# Designing a minibinder for a bacterial prolyl isomerase

The target is a bacterial peptidyl-prolyl cis-trans isomerase, an enzyme that helps proteins fold by rotating the peptide bond before proline. The site is a stretch of its strands and loops, faced by a 75-residue minibinder. No experimental measurements are used here: structures and binding effects alike are computational predictions.

Target sequence: MMDGNLIKADSKVTLRYAVSLADGTVIEETGDKPETIQLGQGEFIKELEQKLYGLAADDTDDIIIPALENLFGDYDESRIKQVDHAVFDDGAPAQQGTVIEFTLPNGSTVPGVVREVTDESVQVDFNHPLCGRDIMLSVDIVSVENS

Starting binder: QPLRFRVTATRRPDPDGEPAFRVKLSRNIKDEDGIIAMWALMERIARALRALRGDARRLRYTFLGEPVEVEYRLQ

Modelled complex:
């Protein structure tokens, strides 16, 4: 029985992967060269780490992740904010389609997407951009190291 | 030739004392798939910079299936 080689929450995994939208658009991928990641340490997409659990070396899989799984949260209209123009500057201009990081008082950041700019304010969407979307995680597991 | 993005990575204070990086991209993208891919690229660069402890490097990725080269500078 070869149960020691399965991916777990703290495994070191060498893999090729691609994350794609339902229409086939690839939003993130390794390409030809595998990458080695340490799970549980922020080296892989946090919300997708659990989808790797139980896979082993030489496994390939196309993992369909429906929007209703809510891995990235439900789309929440209250996370769309009207932000004063004064918040923006030369380093972070208010332009539609720009992804801008906003620094909170505790020093952490929250990213947002500028959706609309009017004379009165800037509409910023703080929802995760994958929330509410069907995606596919395609993987080709090269090796698994468990300690 | 790969597409080139200018990315400024800035080191900012973290409440827990761990270094954190903010990535600003200089390119506007108007369609939704492009915005999603740009966010994903920004987050991937941030993950790599945490692993590298912020030393200057060239990073090579893809963006909407095209090869890109990202040059960053720690500030």
């Amino acid at each position: 029985m070869m149960d020691g080689n399965l991916i777990k929450a703290d495994s070191k995994v060498t893999l090729r992967y691609a994350v794609s939208l339902a229409d086939g658009t690839v939003i993130e991928e390794t390409g030809d060269k595998p990458e080695t990641i340490q799970l549980g340490q922020g080296e892989f997409i946090k919300e997708l780490e659990q989808k790797l659990y139980g896979l082993a070396a030489d496994d390939t899989d196309d993992i369909i992740i429906p929007a209703l799984e809510n891995l990235f949260g439900d789309y929440d209209e209250s996370r769309i904010k009207q932000v004063d123009h004064a918040v923006f500057d030369d380093g972070a201009p208010a332009q539609q389609g720009t992804v801008i990081e906003f620094t909170l008082p505790n020093g952490s950041t929250v990213p947002g997407v500028v959706r609309e700019v009017t004379d009165e304010s800037v509409q910023v969407d703080f929802n995760h951009p994958l929330c509410g979307r069907d995606i596919m995680l395609s993987v080709d597991i090269v090796s698994v190291e468990n300690s | 030739q790969p597409l080139r993005f200018r990315v400024t990575a800035t080191r900012r204070p973290d409440p827990d004392g761990e270094p954190a990086f903010r990535v600003k991209l200089s390119r506007n993208i108007k369609d939704e798939d492009g915005i999603i891919a740009m966010w994903a690229l920004m987050e991937r660069i941030a993950r790599a910079l945490r692993a590298l402890r912020g030393d200057a490097r060239r990073l090579r990725y893809t963006f909407l299936g095209e090869p890109v080269e990202v040059e960053y500078r720690l500030q």

Each mutant is made from the best design so far and compared with it. Replacements are always in the binder.

## 1. Leu25 to Arg

Leu25, in the second strand, has no steady target contact. Does arginine send predicted binding up, down or leave it flat?

Flat. Arg25 finds no steady partner either, which probably explains the indifference. Leucine stays.

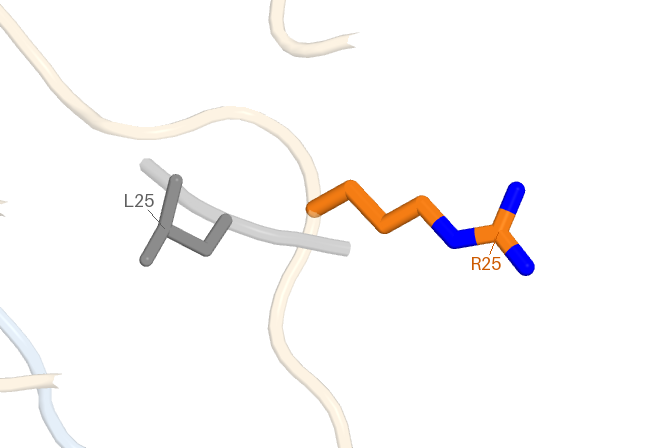
Leu25 to Arg, with the old side chain gray and the new one orange; target residues, blue in these close-ups, are too distant to be drawn. In every panel, a dashed line is a polar contact in that particular model; a bond that most other predictions lack is treated as absent in the text.

## 2. Glu32 to Asn

Glu32, in the helix, forms a salt bridge with target Arg115. Is the asparagine mutant predicted to bind more strongly?

No, more weakly, and it cannot be placed reliably on the target. A neutral amide probably cannot stand in for the negative charge.

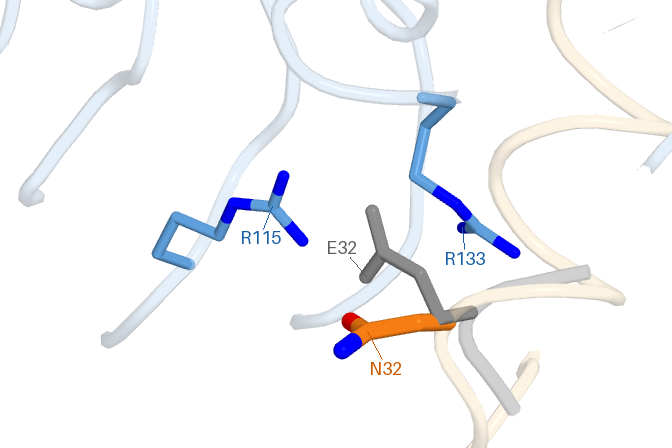
Glu32 to Asn, with target Arg115 and Arg133.

## 3. Thr62 to Glu

Thr62, in the third strand, touches and hydrogen-bonds to target Glu29. If your budget covers only predicted improvements, does glutamate qualify?

It doesn't; predicted binding falls and the binder's position becomes uncertain. Repulsion between neighboring glutamates is a likely cause.

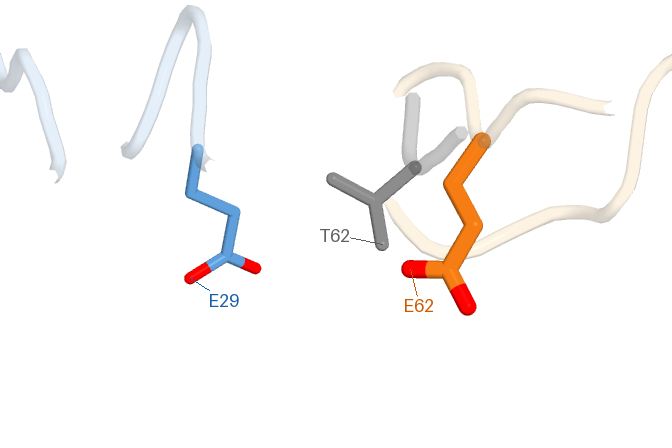
Thr62 to Glu, with target Glu29.

## 4. Glu32 to Leu

Glu32 still pairs with target Arg115. With leucine there, would you expect the design to keep, gain or lose binding?

It is likely to lose binding, and no dependable arrangement emerges. Polar and hydrophobic substitutes both fall short, suggesting that the charge matters.

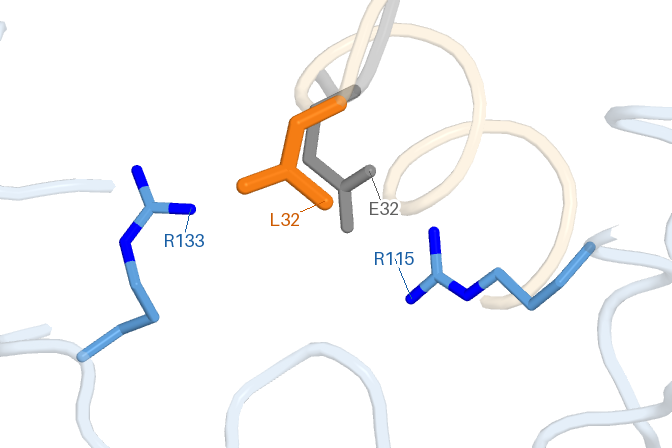
Glu32 to Leu, with target Arg115 and Arg133.

## 5. Arg47 to Ala

Arg47, in the helix, forms a salt bridge with target Glu28 and lies against target Glu43 and Phe44. Up, down or flat: what does alanine do to predicted binding?

Far down, with no trustworthy placement. Alanine has neither charge nor reach, and this acidic patch probably calls for both.

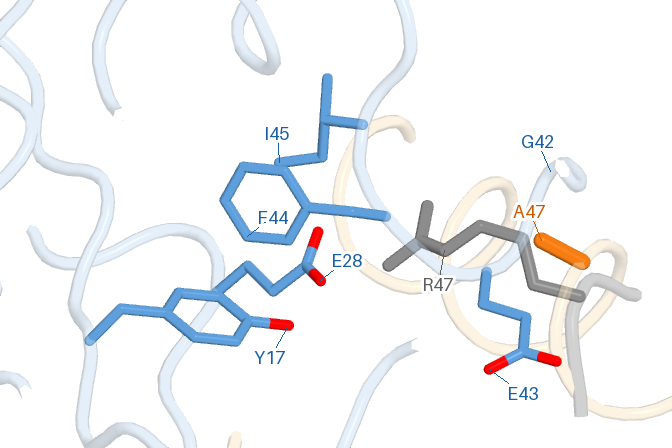
Arg47 to Ala, laid onto the earlier design's pose, with target Glu28, Glu43 and Phe44.

## 6. Lys24 to Ala

Lys24, in the second strand, only grazes target Gly91 and Ala92. Does alanine make a stronger binder in the model?

Yes, predicted binding is stronger. Ala24 nestles against target Ala92 and Ile100. Binder Val23 and Leu25 gain backbone hydrogen bonds to target Glu101 and Val99, and binder Ser26 meets target Pro93, though binder Arg12, Arg50 and Thr62 lose hydrogen bonds. Removing the long side chain apparently lets the strands approach and pair. Ala24 is carried forward.

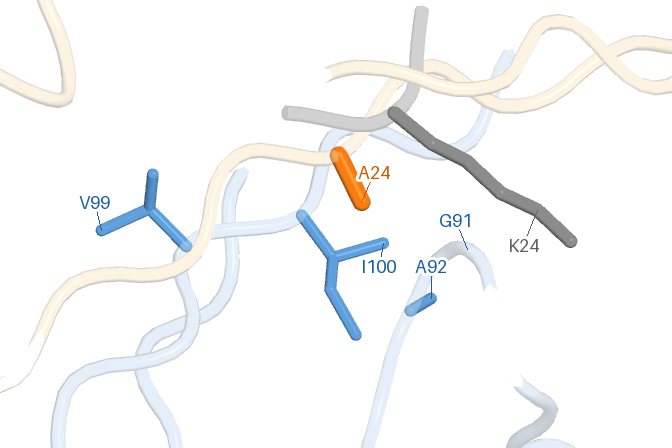
Lys24 to Ala, with target Gly91, Ala92, Val99 and Ile100.

## 7. Glu18 to Met, Ala24 to Glu, Ala40 to Leu, Arg50 to Glu

In the second strand, Glu18 brushes target Pro105 and Ala24 contacts target Ala92 and Ile100. In the helix, Ala40 touches target Ile27 and Arg50 pairs with target Glu101. On a budget reserved for predicted gains, do these replacements qualify?

They don't; predicted binding drops sharply, and the complex is uncertain. Glu24 may crowd a nonpolar spot and Glu50 may repel target Glu101, but no single replacement can be blamed.

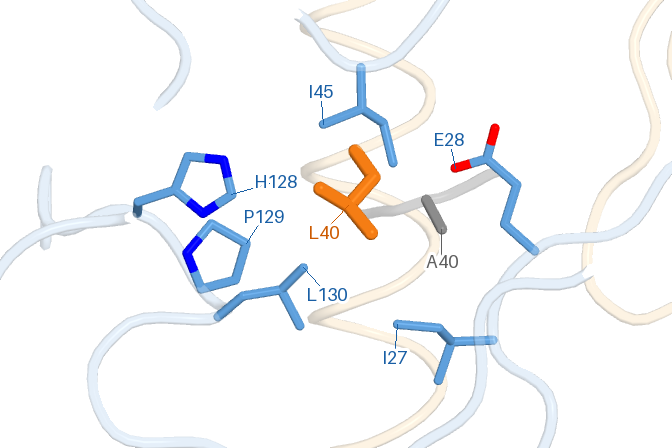
Ala40 to Leu, with target Ile27, Pro129 and Leu130.

## 8. Asp14 to Ala, Phe21 to Leu, Ala48 to Arg, Thr62 to Arg

Asp14, in the first strand, and Ala48, in the helix, lack steady contacts. Phe21, in the second strand, hydrogen-bonds through its backbone to target Thr103, and Thr62 touches target Glu29. Is this mutant expected to keep, gain or lose binding?

It is likely to gain. Ala14 touches target Pro105, Leu21 keeps the backbone pairing, Arg48 remains without a partner, and Arg62 forms a salt bridge with target Glu29. That bridge fits the earlier setback with Glu62, although the credit cannot be divided. All four are kept.

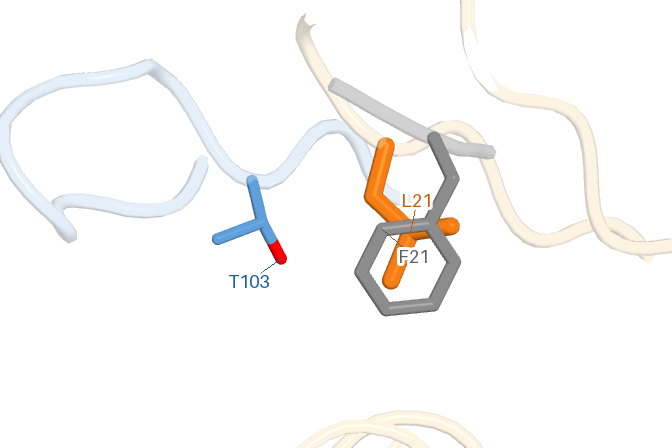
Phe21 to Leu, with target Thr103.

## 9. Asp16 to Glu, Ala24 to Leu, Glu32 to Phe, Leu64 to Val

The loop residues Asp16 and Leu64 lightly touch the target, the first at Pro105 and the second at Thr25 and Val26. Ala24 sits against target Ala92 and Ile100, and Glu32 now bridges target Arg115 and Arg133. Does predicted binding go up, down or stay flat?

Down steeply, with no reliable fit. Losing Glu32's charge and enlarging Ala24 are both plausible causes, which this mutant cannot separate.

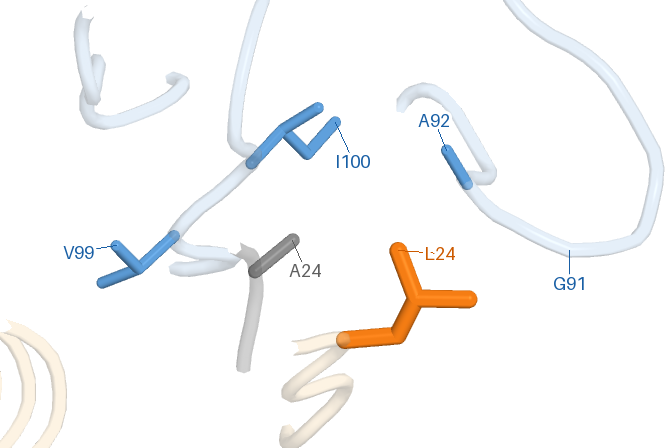
Ala24 to Leu, with target Ala92 and Ile100.

## 10. Thr8 to His, Arg22 to Ala, Asp33 to Gly, Ile35 to Tyr

In the strands, Thr8 touches target Gly91, while Arg22 pairs with target Asp89 and lies along target Ile100 and Phe102. In the helix, Asp33 touches target Leu21 and hydrogen-bonds to target Thr25, and Ile35 contacts target Val113. Is the mutant a stronger binder by prediction?

No, far weaker, and its placement is doubtful. It gives up a salt bridge partner and puts flexible glycine in a helix; either could contribute.

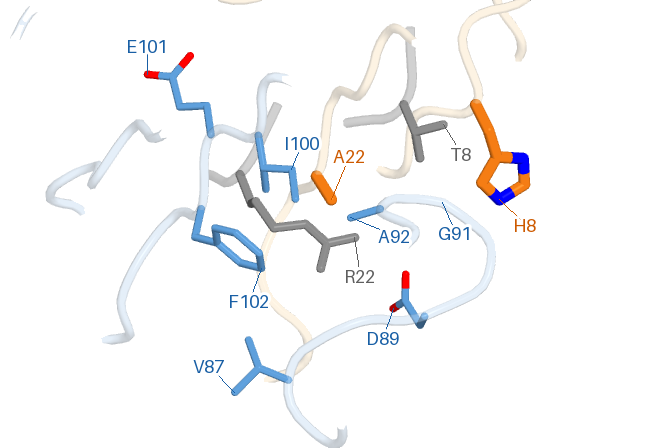
Arg22 to Ala and Thr8 to His, with target Asp89, Gly91, Ile100 and Phe102.

## 11. Ile29 to Ala

Ile29, in the loop before the helix, just skims target Gly97. If you can afford only predicted improvements, does alanine qualify?

It doesn't; predicted binding falls a long way. Ala29 has no steady contact, and binder Leu21 loses its backbone bond to target Thr103. The lost touch hardly explains so much, so isoleucine may support the binder's own shape.

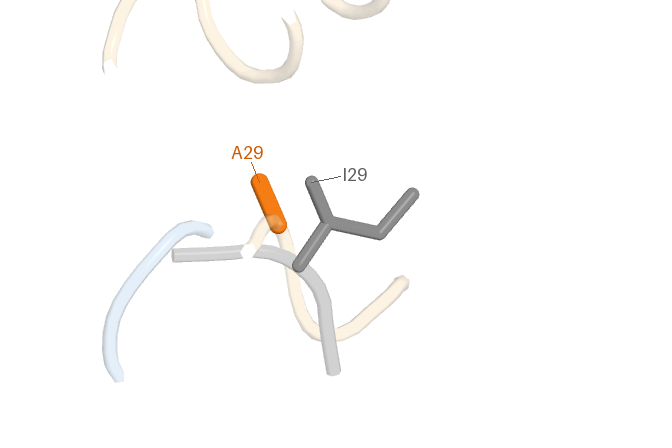
Ile29 to Ala, with no target residue near enough to be drawn.

## 12. Ser26 to Ala

Ser26, in the second strand, touches target Pro93 and Thr98 and hydrogen-bonds to target Gln95 and Thr98. Should alanine keep, gain or lose binding?

It is likely to lose binding. Ala26 retains the packing but not the hydrogen bonds, which points to the hydroxyl as the useful part.

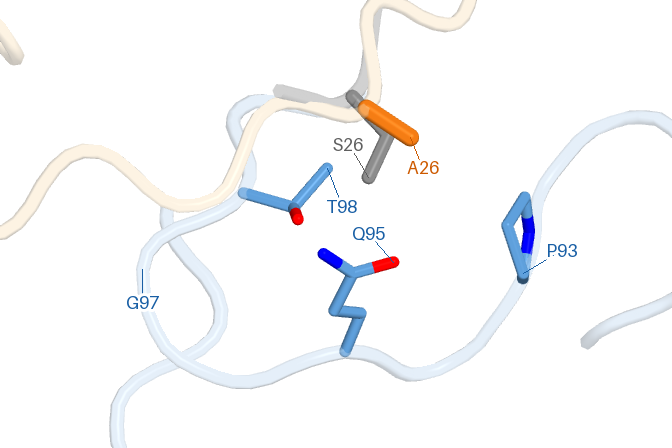
Ser26 to Ala, with target Pro93, Gln95 and Thr98.

## 13. Met42 to Phe

Met42, in the helix, rests on target Val99, Ile100 and Glu101. With phenylalanine, is predicted binding up, down or flat?

Far down. Phe42 trades target Ile100 for Pro111. Binder Leu21 loses its backbone bond to target Thr103, and binder Arg22 leaves target Ile100 and Phe102. The rigid ring seems to disturb the strand pairing that flexible methionine accommodates.

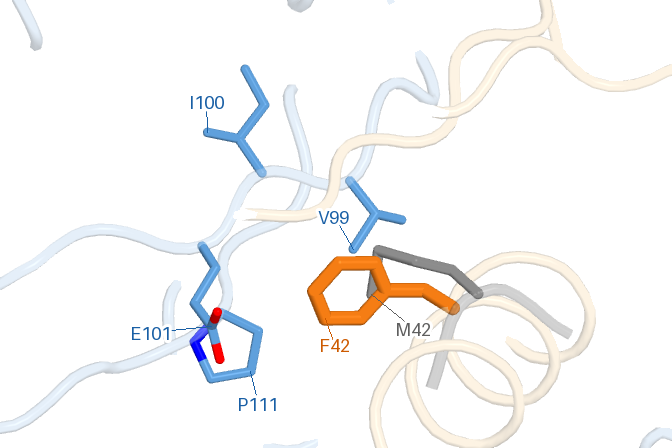
Met42 to Phe, with target Val99, Ile100, Glu101 and Pro111.

## 14. Arg12 to Thr

Arg12, in the first strand, now forms a salt bridge with target Asp89. Is the threonine mutant predicted to be a stronger binder?

Yes, stronger, although Thr12 only brushes target Phe102. Target Val99 gains contact with binder Trp39 and loses side-chain contact with binder Leu25. The contacts do not clearly explain the gain; perhaps the bridge is redundant, since binder Arg22 also pairs with target Asp89. Thr12 is kept.

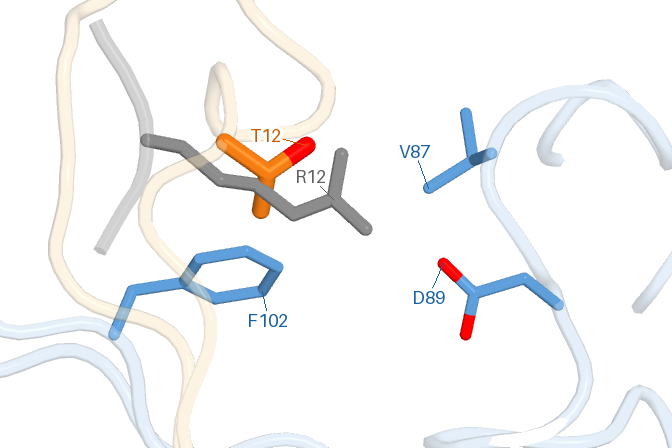
Arg12 to Thr, with target Val87, Asp89 and Phe102.

## 15. Ala24 to Phe

Ala24 still lies against target Ala92 and Ile100. Does phenylalanine earn a place in a budget for predicted gains?

It doesn't; predicted binding drops heavily. Phe24 touches the same residues, but binder Thr8 leaves target Gly91, and binder Ala14 and Pro15 leave target Phe102. The ring probably wedges the surfaces apart, consistent with every larger residue tried here faring worse than alanine.

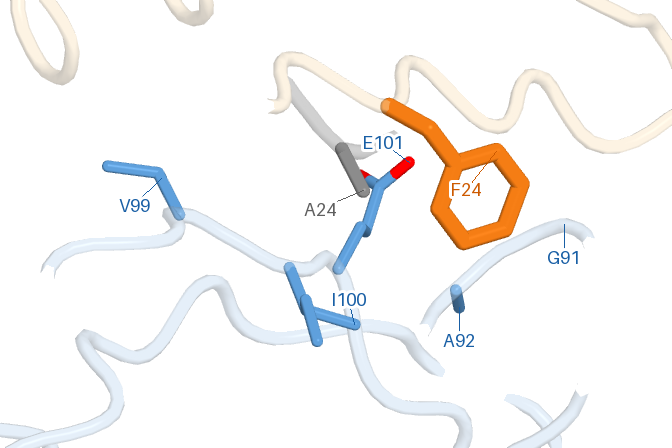
Ala24 to Phe, with target Gly91, Ala92 and Ile100.

## 16. Thr12 to Leu, Pro13 to Tyr, Arg22 to Gln, Trp39 to Thr

Thr12 and Pro13 graze target Phe102. Arg22 engages target Val87, Asp89, Ala92, Ile100 and Phe102. Trp39, in the helix, covers target Val99, His128, Pro129 and Leu130. Do you expect binding to be kept, gained or lost?

A large loss is predicted, with no dependable complex. Removing Arg22's charge and Trp39's ring may both matter, but their effects are entangled with the other replacements.

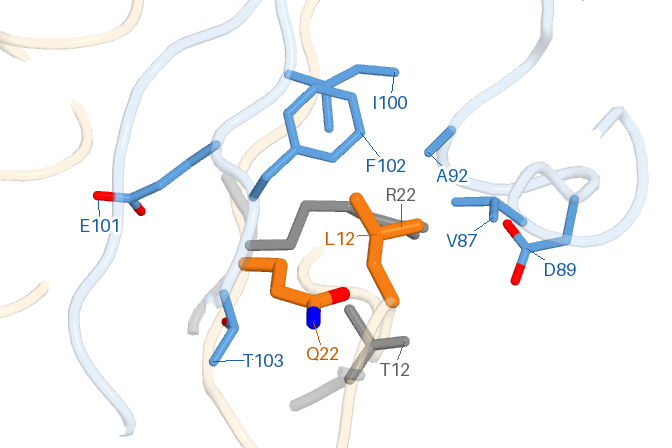
Arg22 to Gln and Thr12 to Leu, with target Val87, Asp89 and Phe102.

## 17. Leu25 to Phe

Leu25 now shares a backbone hydrogen bond with target Val99. Does phenylalanine move predicted binding up, down or not at all?

Down, by a lot. Phe25 only skims target Thr98 and Val99. Its backbone bond disappears, as does the one between binder Arg27 and target Gly97. Arginine was tolerated here before this pairing formed, so the ring may distort a strand that now fits closely.

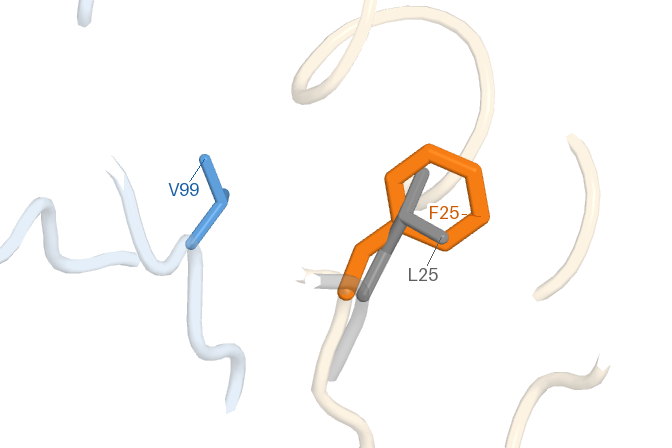
Leu25 to Phe, with target Val99.

## 18. Trp39 to Ala

Trp39 spreads across target Val99, His128, Pro129 and Leu130. Does the model make the alanine mutant a stronger binder?

No, it is predicted to be much weaker. Ala39 reaches only target Val99 and Pro129, and binder Arg27 loses its backbone bond to target Gly97. A methyl group probably leaves this broad, mostly nonpolar surface underfilled.

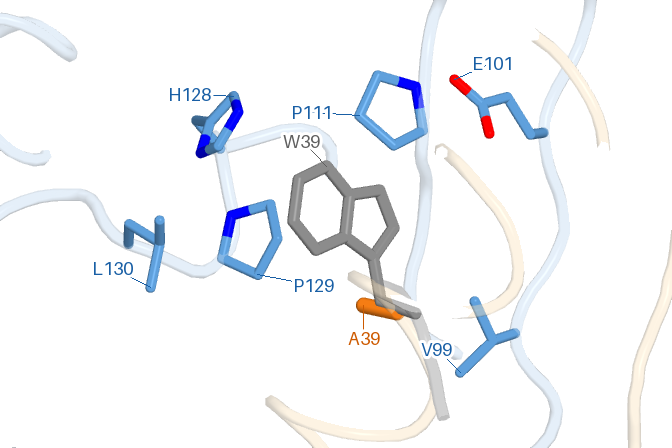
Trp39 to Ala, with target Val99, His128, Pro129 and Leu130.

## 19. Glu18 to Lys

Glu18 lightly touches target Leu104 and Pro105. With funds only for predicted improvements, does lysine qualify?

It qualifies; predicted binding goes up. Lys18 has no steady contact, while binder Arg47 gains a hydrogen bond to the backbone of target Glu43, and binder Glu43 stops pressing against target Glu101. The cause is unclear, though added positive charge may suit this acidic target. Lys18 is kept.

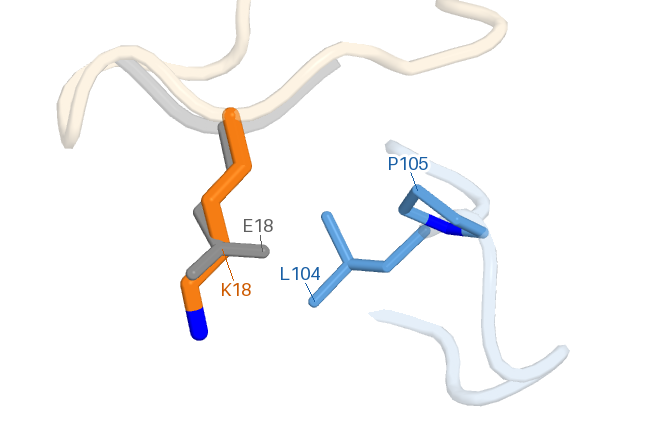
Glu18 to Lys, with target Leu104 and Pro105.

## What this target wants

The best design overall is mutant 19, carrying Thr12, Ala14, Lys18, Leu21, Ala24, Arg48 and Arg62. It is predicted to bind far better than the start, with a confidently modelled interface.

Final binder: QPLRFRVTATRTPAPDGKPALRVALSRNIKDEDGIIAMWALMERIARRLRALRGDARRLRYRFLGEPVEVEYRLQ

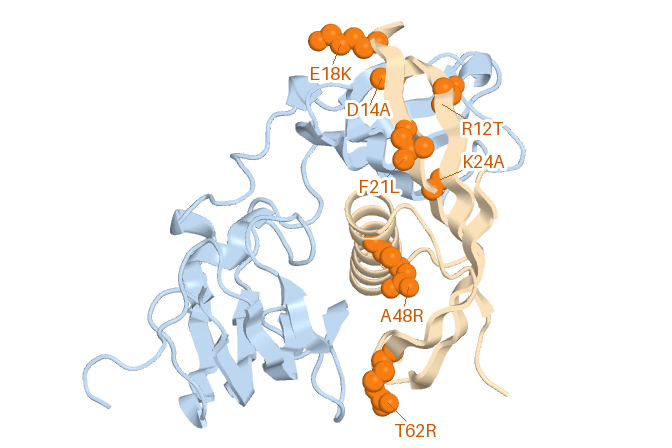
The final complex, with the target pale blue, the binder pale orange and side chains that differ from the start as orange spheres.

The predictions favor a binder whose residues 21 to 27 pair, backbone to backbone, with target Gly97 to Thr103. That fit is best served by small Ala24, the hydroxyl of Ser26 and flexible Met42. In the helix, the predictions favor Trp39's broad ring over target Val99 and Pro129, negative Glu32 facing target Arg115 and Arg133, and long, positive Arg47 at target Glu28. Binder Arg22 and Arg62 also meet target acids, Asp89 and Glu29, though neither arginine's contribution is isolated.

The predictions argue against aromatic rings at binder positions 24, 25 and 42, an acid at 62, and removing the charge at 32 or 47. They also disfavor trimming Trp39, or even Ile29, which has so little contact with the target.